Point mutations in a minibinder against a DUF3887 domain protein

The target was a DUF3887 domain-containing protein from Bacillaceae, possibly represented by a single domain, with this sequence: MKKYIIMMIITGLLILTGCNSNGGEEQEANGMNGTEENVNGEIEDDNGIDHEQAVAIAEEYISHLSQGDFEIAYDFFNEVMKAEIEVSELGDIWETLESQVGTYIDQDFNSTQEVENYKVVLINGLFDGADVVFTVTIDTNYEIAGFFVQ

The site combined a helical region, where acidic residues lay beside isoleucines, with a neighboring set of strands bearing aliphatic and aromatic side chains. The target's largely hydrophobic N-terminal segment also reached the binder.

The starting design was a 92-residue minibinder: SEEEEKKAIIKLLKLNAIFAEFIVPLVRAQKEAGKKPLFPEEIRKNFIKGFKQNIRMLKDLLENFNLSEEEKKLVIKYIKTFEEAVKELESQ

In silico complex, binder last:
Amino acid sequence: MKKYIIMMIITGLLILTGCNSNGGEEQEANGMNGTEENVNGEIEDDNGIDHEQAVAIAEEYISHLSQGDFEIAYDFFNEVMKAEIEVSELGDIWETLESQVGTYIDQDFNSTQEVENYKVVLINGLFDGADVVFTVTIDTNYEIAGFFVQ
Amino acid sequence: SEEEEKKAIIKLLKLNAIFAEFIVPLVRAQKEAGKKPLFPEEIRKNFIKGFKQNIRMLKDLLENFNLSEEEKKLVIKYIKTFEEAVKELESQ
């Protein structure tokens, strides 16, 4: 009973991030979505965080977690995150996740959102018992300012 | 053991609560400035759904497990954190 309640809650999150197919407001892009990738960075929504670098950092972080390299993954945290979470807690969290949804198989980039001075990176996590969505928030120093699993 | 599983789940939900605490001030600031929502509607609805599921998990822990007084305080704190985040996101 307790095990089923927890599994159902985590499994129920699988279908939540379907916006990358054609949902959301992404298609308001009338030609201006490409401007975020330009090298100039003079536009007002340029928060100084490079898209490709932010995505790479987030993907590397999840990859390190998947390999059990928790000390390396922990080094990606900014100072605020390190004050909130210890490296042993990060390891416990990952192991708990795998106990609930199965063994990690792979990851797949989903989307990004610019929020103030942050880049919020969503990554699909594929596990043999269920899928999850990782939300990895990258600050202007290319460190992790937030981590959310659903 | 059952005790270790309970503690590990509370740690996982601590992580999610930290994220909820992180986004609440950003959402409030955006609403006070009269700007568009920070997240596309679908992503926002998914965050709301996830936080509501975390609330259900925490309430189930209160009802079905023997929690220490310290654990009860944490669980209640996290429930309130998630409830506040849901309230702020739903009022966009």

Its first helix lay across the target's helical region and strands, while a loop and the second helix covered more of the strands. Each new design was compared with the best one so far, called the reference. All structures and binding outcomes were computed, not measured.

The first design carried K11->A, in the binder's first helix, where the lysine had formed a salt bridge with target D92. Given this mutation, predicted binding rose sharply. The alanine rested against target I93, binder A8 reached target D92, and binder L12 met target I93 and V149. Removing the long, charged side chain probably let the helix settle onto a hydrophobic patch, a gain that outweighed the salt bridge. This design became the reference.

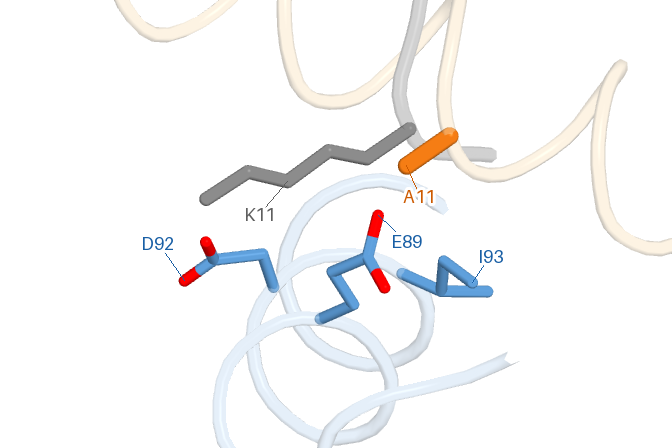
Binder K11->A is shown with the old side chain in gray, the new one in orange, and target E89, D92 and I93 in blue. Throughout, dashed lines are the polar contacts of just the one model drawn; a bond that most other predictions lack is treated as absent in the text.

E2->Q altered the start of the first helix, where the glutamate had lain against target K2 and formed a salt bridge with it. Modelled binding was about the same as that of the reference, which was retained. The glutamine touched target M1 instead, and binder A8 lost its contact with target D92. The charge pair apparently contributed little, as is common at exposed chain ends.

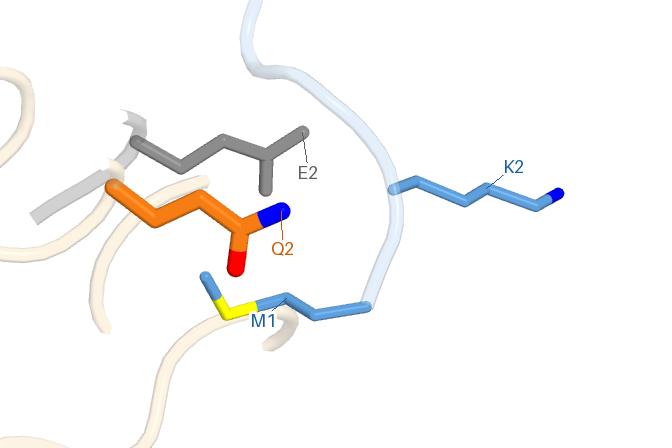
Binder E2->Q is shown beside target M1 and K2.

A11->L enlarged the binder alanine that sat against target I93. The computed verdict on binding was unfavorable. The leucine touched target E89 as well as I93, but the binder shifted. It gained contacts with the target's N-terminal segment, while binder A8 left target D92 and binder L12 left target I93 and V149. Like the original lysine, leucine seemed too large to let the neighboring residues lie close.

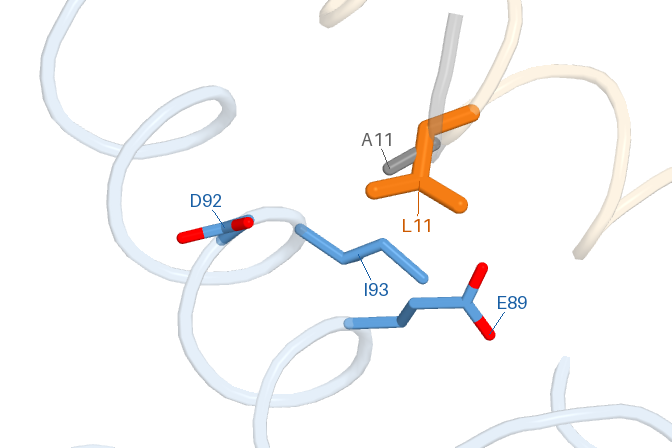
Binder A11->L is shown with target E89, D92 and I93.

E2->H placed a ring at the binder position whose glutamate paired with target K2. In this variant, the predicted interaction was weakened. The histidine only grazed target Y4. Since glutamine had given up the same salt bridge without evident cost, that loss alone did not explain the result, and the contacts offered no other clear cause.

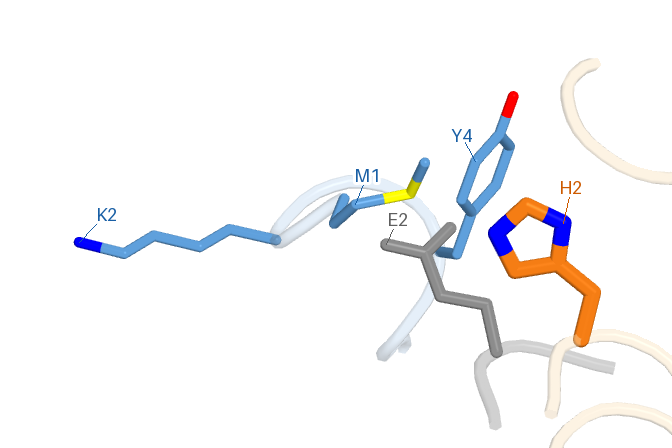
Binder E2->H is shown with target M1, K2 and Y4.

A8->F + F47->Y changed both binder helices. A8, in the first, had touched target D92 and T96, and F47, in the second, had lain against target T135 and F148. Predicted binding dropped steeply, and the binder could no longer be placed on the target with confidence. A phenyl ring may have crowded position 8, or the tyrosine hydroxyl may have been buried without a partner, but the two effects could not be separated.

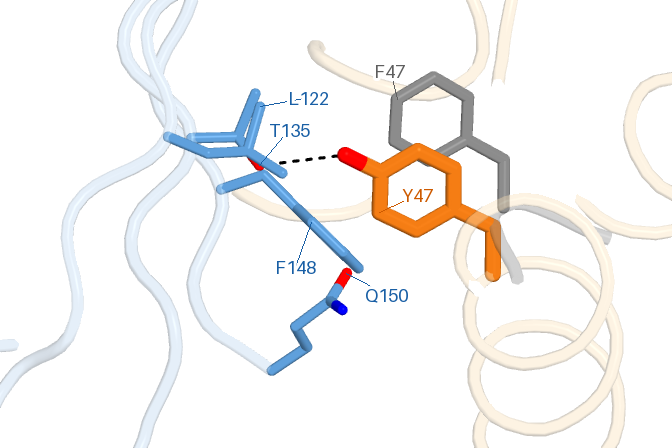
Binder F47->Y is shown with target L122, T135, F148 and Q150.

F19->K replaced a first-helix ring that contacted target T135 and F148. The design was predicted to bind far more loosely than the reference. No reliable bound arrangement emerged, so the lysine's contacts were unknown. The likely cause was the exchange of a broad nonpolar surface for a charge, which is costly to remove from water and press against an aromatic patch.

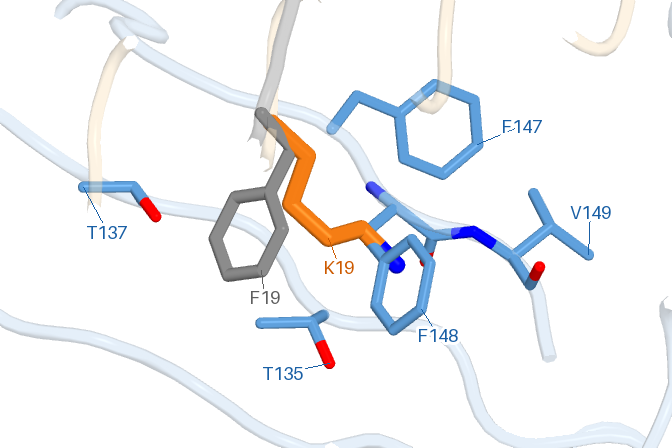
Binder F19->K, laid onto the earlier design's pose, is shown with target T135, T137, F147, F148 and V149.

A11->L + K49->Y combined leucine at the binder position facing target I93 with a change in the second helix, where K49 had no steady partner. The computed verdict was strongly unfavorable. The tyrosine reached target I15, and the leucine met target E89, D92 and I93. Binder A8, L12 and L15, however, lost contact with target D92, V149 and I85, respectively. Crowding at position 11 probably recurred. The penalty exceeded that of leucine alone, suggesting that the tyrosine added to it in this setting.

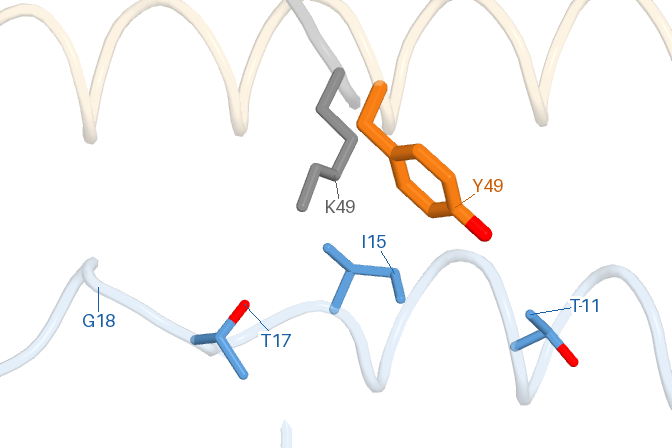
Binder K49->Y is shown with target T11, I15, T17 and G18.

G50->L added a side chain in the second helix, where the glycine had only brushed target Q150. The modelled interaction was greatly weakened. Although the leucine contacted target I15, F148 and Q150, the binder moved. Some contacts formed elsewhere, but binder A8 left target T96, binder L12 left target V149, and binder N16 lost its hydrogen bond to the V149 backbone. Glycine probably allowed a close approach that the bulkier residue prevented.

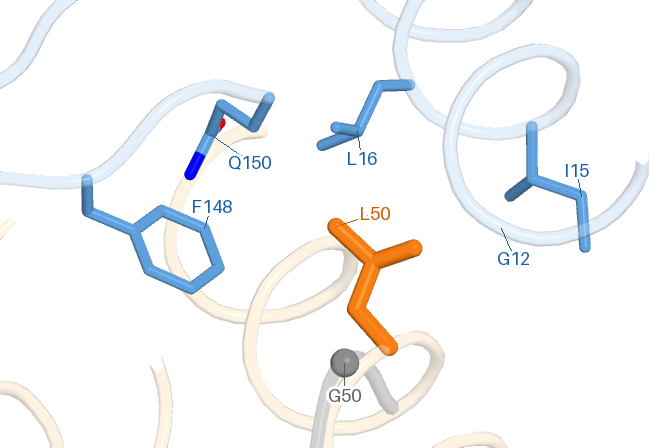
Binder G50->L is shown with target G12, I15, L16, F148 and Q150.

I18->V + N46->S shortened two binder side chains. I18, in the first helix, had touched target E84 and I85, while N46, in the second, had made a hydrogen bond through its backbone to target Q150. With these mutations, predicted binding rose. The valine kept only the contact with E84, and the serine retained the backbone bond while adding a side-chain hydrogen bond to Q150. That bond was a plausible source of the gain, although neither mutation was tested alone. Both were carried into the new reference alongside K11->A.

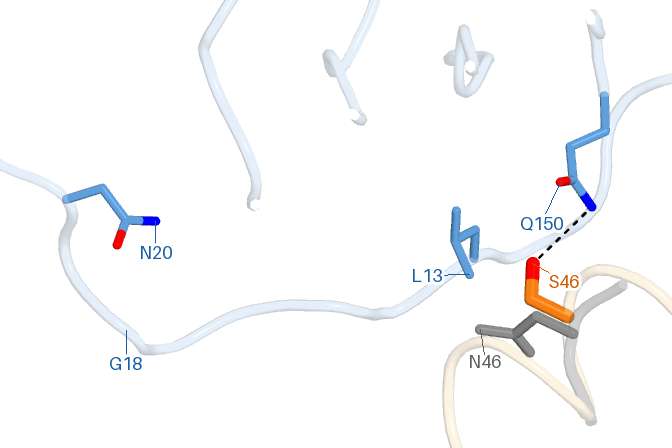
Binder N46->S is shown with target L13, G18, N20 and Q150.

F22->H exchanged one ring for another in the first helix, where the phenylalanine had rested on target Y118 and T137. Expected binding was much looser than for the reference. The histidine kept both partners. Binder F19 gained target G146 and F147, binder Q53 bonded to the backbone of target M8, and binder I43 lost target Q113. These changes did not readily explain so large a fall, but the smaller, more polar ring may have been less suited to burial against the strands.

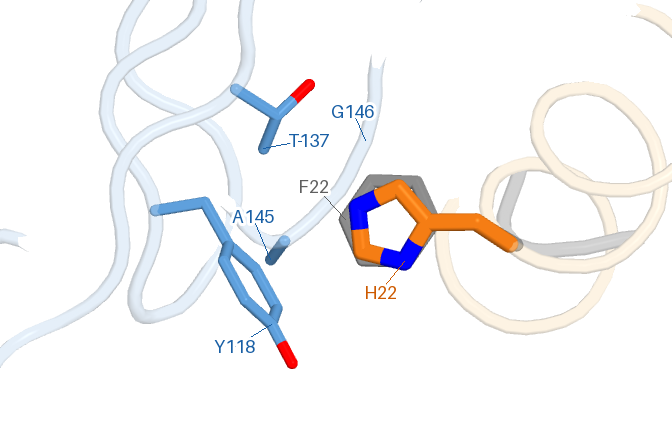
Binder F22->H is shown with target Y118, T137, A145 and G146.

A8->S + I43->Q made two binder positions polar. A8 had touched target T96, and I43, in the second helix, had contacted target Q113 and L122. The prediction for binding was unfavorable. The serine only skimmed target D92 and T96, the glutamine kept L122 alone, and binder L12 lost target V149. An amide may have been a poor partner for the target leucine, though the serine could also have been responsible.

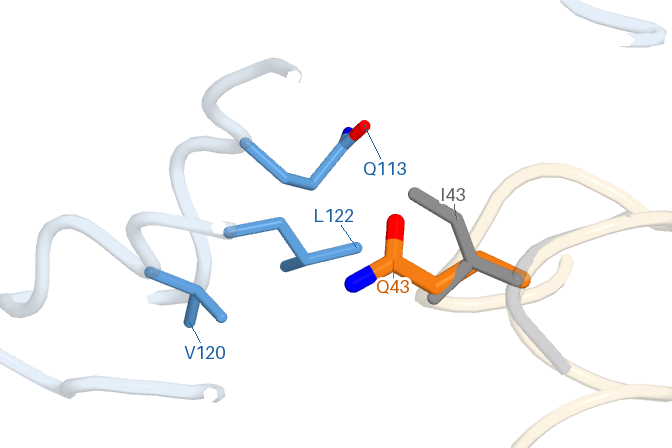
Binder I43->Q is shown with target Q113, V120 and L122, with the old binder laid onto the new pose.

A8->G removed the first-helix methyl group that touched target T96. In this variant, the predicted interaction was strengthened. The glycine made only faint contact with target D92 and T96, while binder F19 extended onto target G146 and F147. The extra room may have let the helix seat better, despite glycine's usual cost to helix stability. The same F19 contacts had appeared with F22->H, however, so they were no guarantee of a gain. A8->G joined the reference.

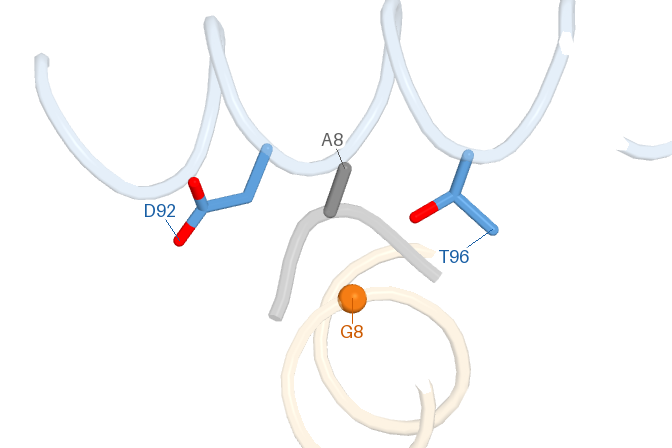
Binder A8->G is shown with target D92 and T96.

K49->L replaced a second-helix lysine that, in this reference, lay against target T11. Predicted binding stayed level, and the mutation was not kept. The leucine found no lasting partner, which suggested that the lysine's contact had been peripheral.

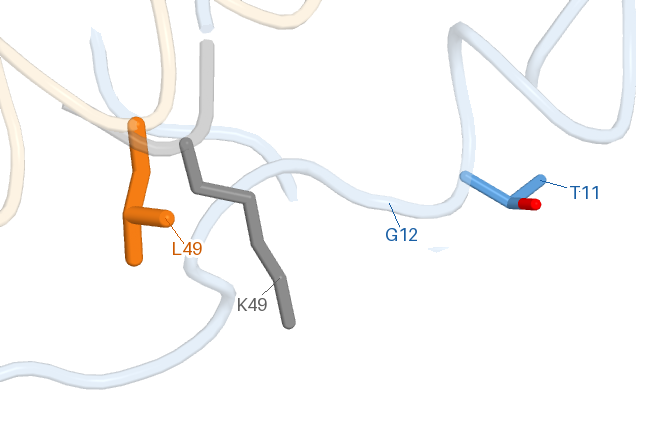
Binder K49->L is shown with target T11 and G12.

F65->Y added a hydroxyl to a binder loop residue that had just reached target Y4. In modelled binding, the design was essentially indistinguishable from the reference, which stayed in place. The tyrosine made fuller contact with target Y4 and also met I6. Added contact with this end of the target appeared to be worth little.

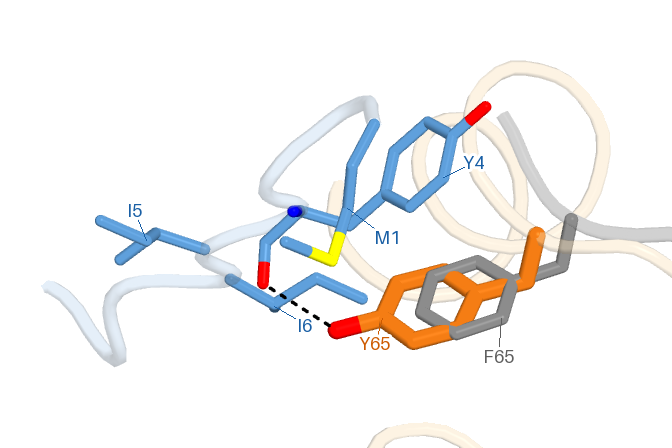
Binder F65->Y is shown with target M1, Y4, I5 and I6.

I43->L moved the branch point of the second-helix side chain that contacted target Q113 and L122. The computed verdict was neutral, and isoleucine was retained. The leucine held L122 but lost Q113, just as glutamine had. The Q113 contact therefore seemed dispensable, with either aliphatic isomer an adequate partner for L122.

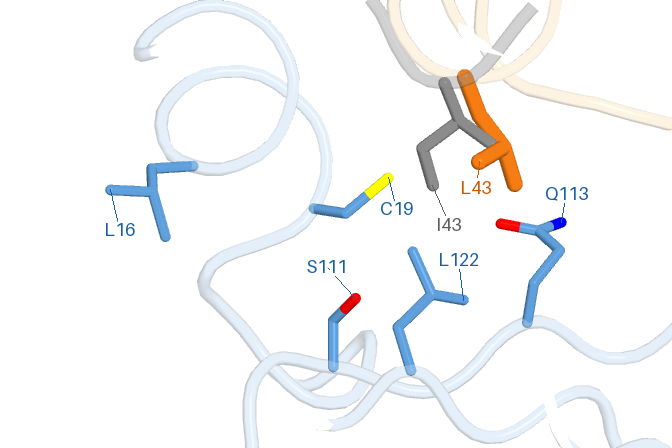
Binder I43->L is shown with target L16, C19, S111, Q113 and L122.

K49->R + Q53->E altered the second helix, where K49 had touched target T11 and Q53 had formed a hydrogen bond to the backbone of target M7. The predicted interaction was preserved at about the same strength, and the reference was unchanged. The arginine had no consistent contact, and the glutamate only grazed target I10. Both original contacts were thus lost at no apparent net cost, again suggesting a minor role for the target's N-terminal segment.

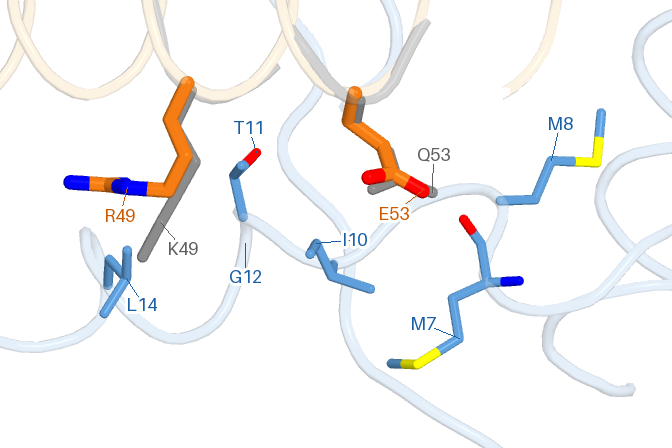
Binder K49->R + Q53->E is shown with target M7, M8, I10, T11, G12 and L14.

The best design overall carried A8->G + K11->A + I18->V + N46->S. It was predicted to bind far better than the starting design, and its interface was modelled with confidence. Its sequence was: SEEEEKKGIIALLKLNAVFAEFIVPLVRAQKEAGKKPLFPEEIRKSFIKGFKQNIRMLKDLLENFNLSEEEKKLVIKYIKTFEEAVKELESQ

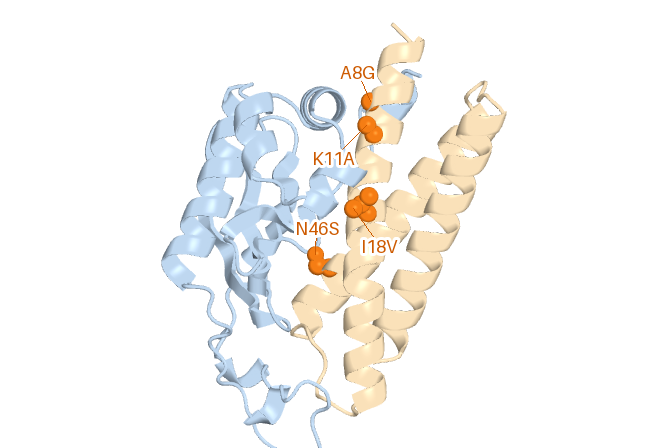
The whole final complex is shown with the target in pale blue, the binder in pale orange, and the side chains that differ from the start as orange spheres.

The predictions favored a binder whose first helix lay close against the target, with glycine at position 8 and alanine at 11. Beside these, binder L12 and L15 covered the hydrophobic surface of target I85, I93, F147 and V149. On the strands, the predictions favored phenylalanine at binder positions 19 and 22, facing target F148 and Y118, respectively. Binder F47 and F51 also met F148, though neither was varied alone, and either isoleucine or leucine served at position 43 against target L122. Polar contacts bordered this core: binder K14 paired with target E89, binder N16 bonded to the backbone of target V149, and binder S46, favored together with V18, bonded to target Q150.

The predictions disfavored bulk at binder positions 11 and 50, and possibly at 8, as well as lysine at 19 and histidine at 2 or 22. Extra contacts with the target's N-terminal segment brought no evident benefit. The best predicted binding came from small residues where the helices approached the target and nonpolar rings over its strands.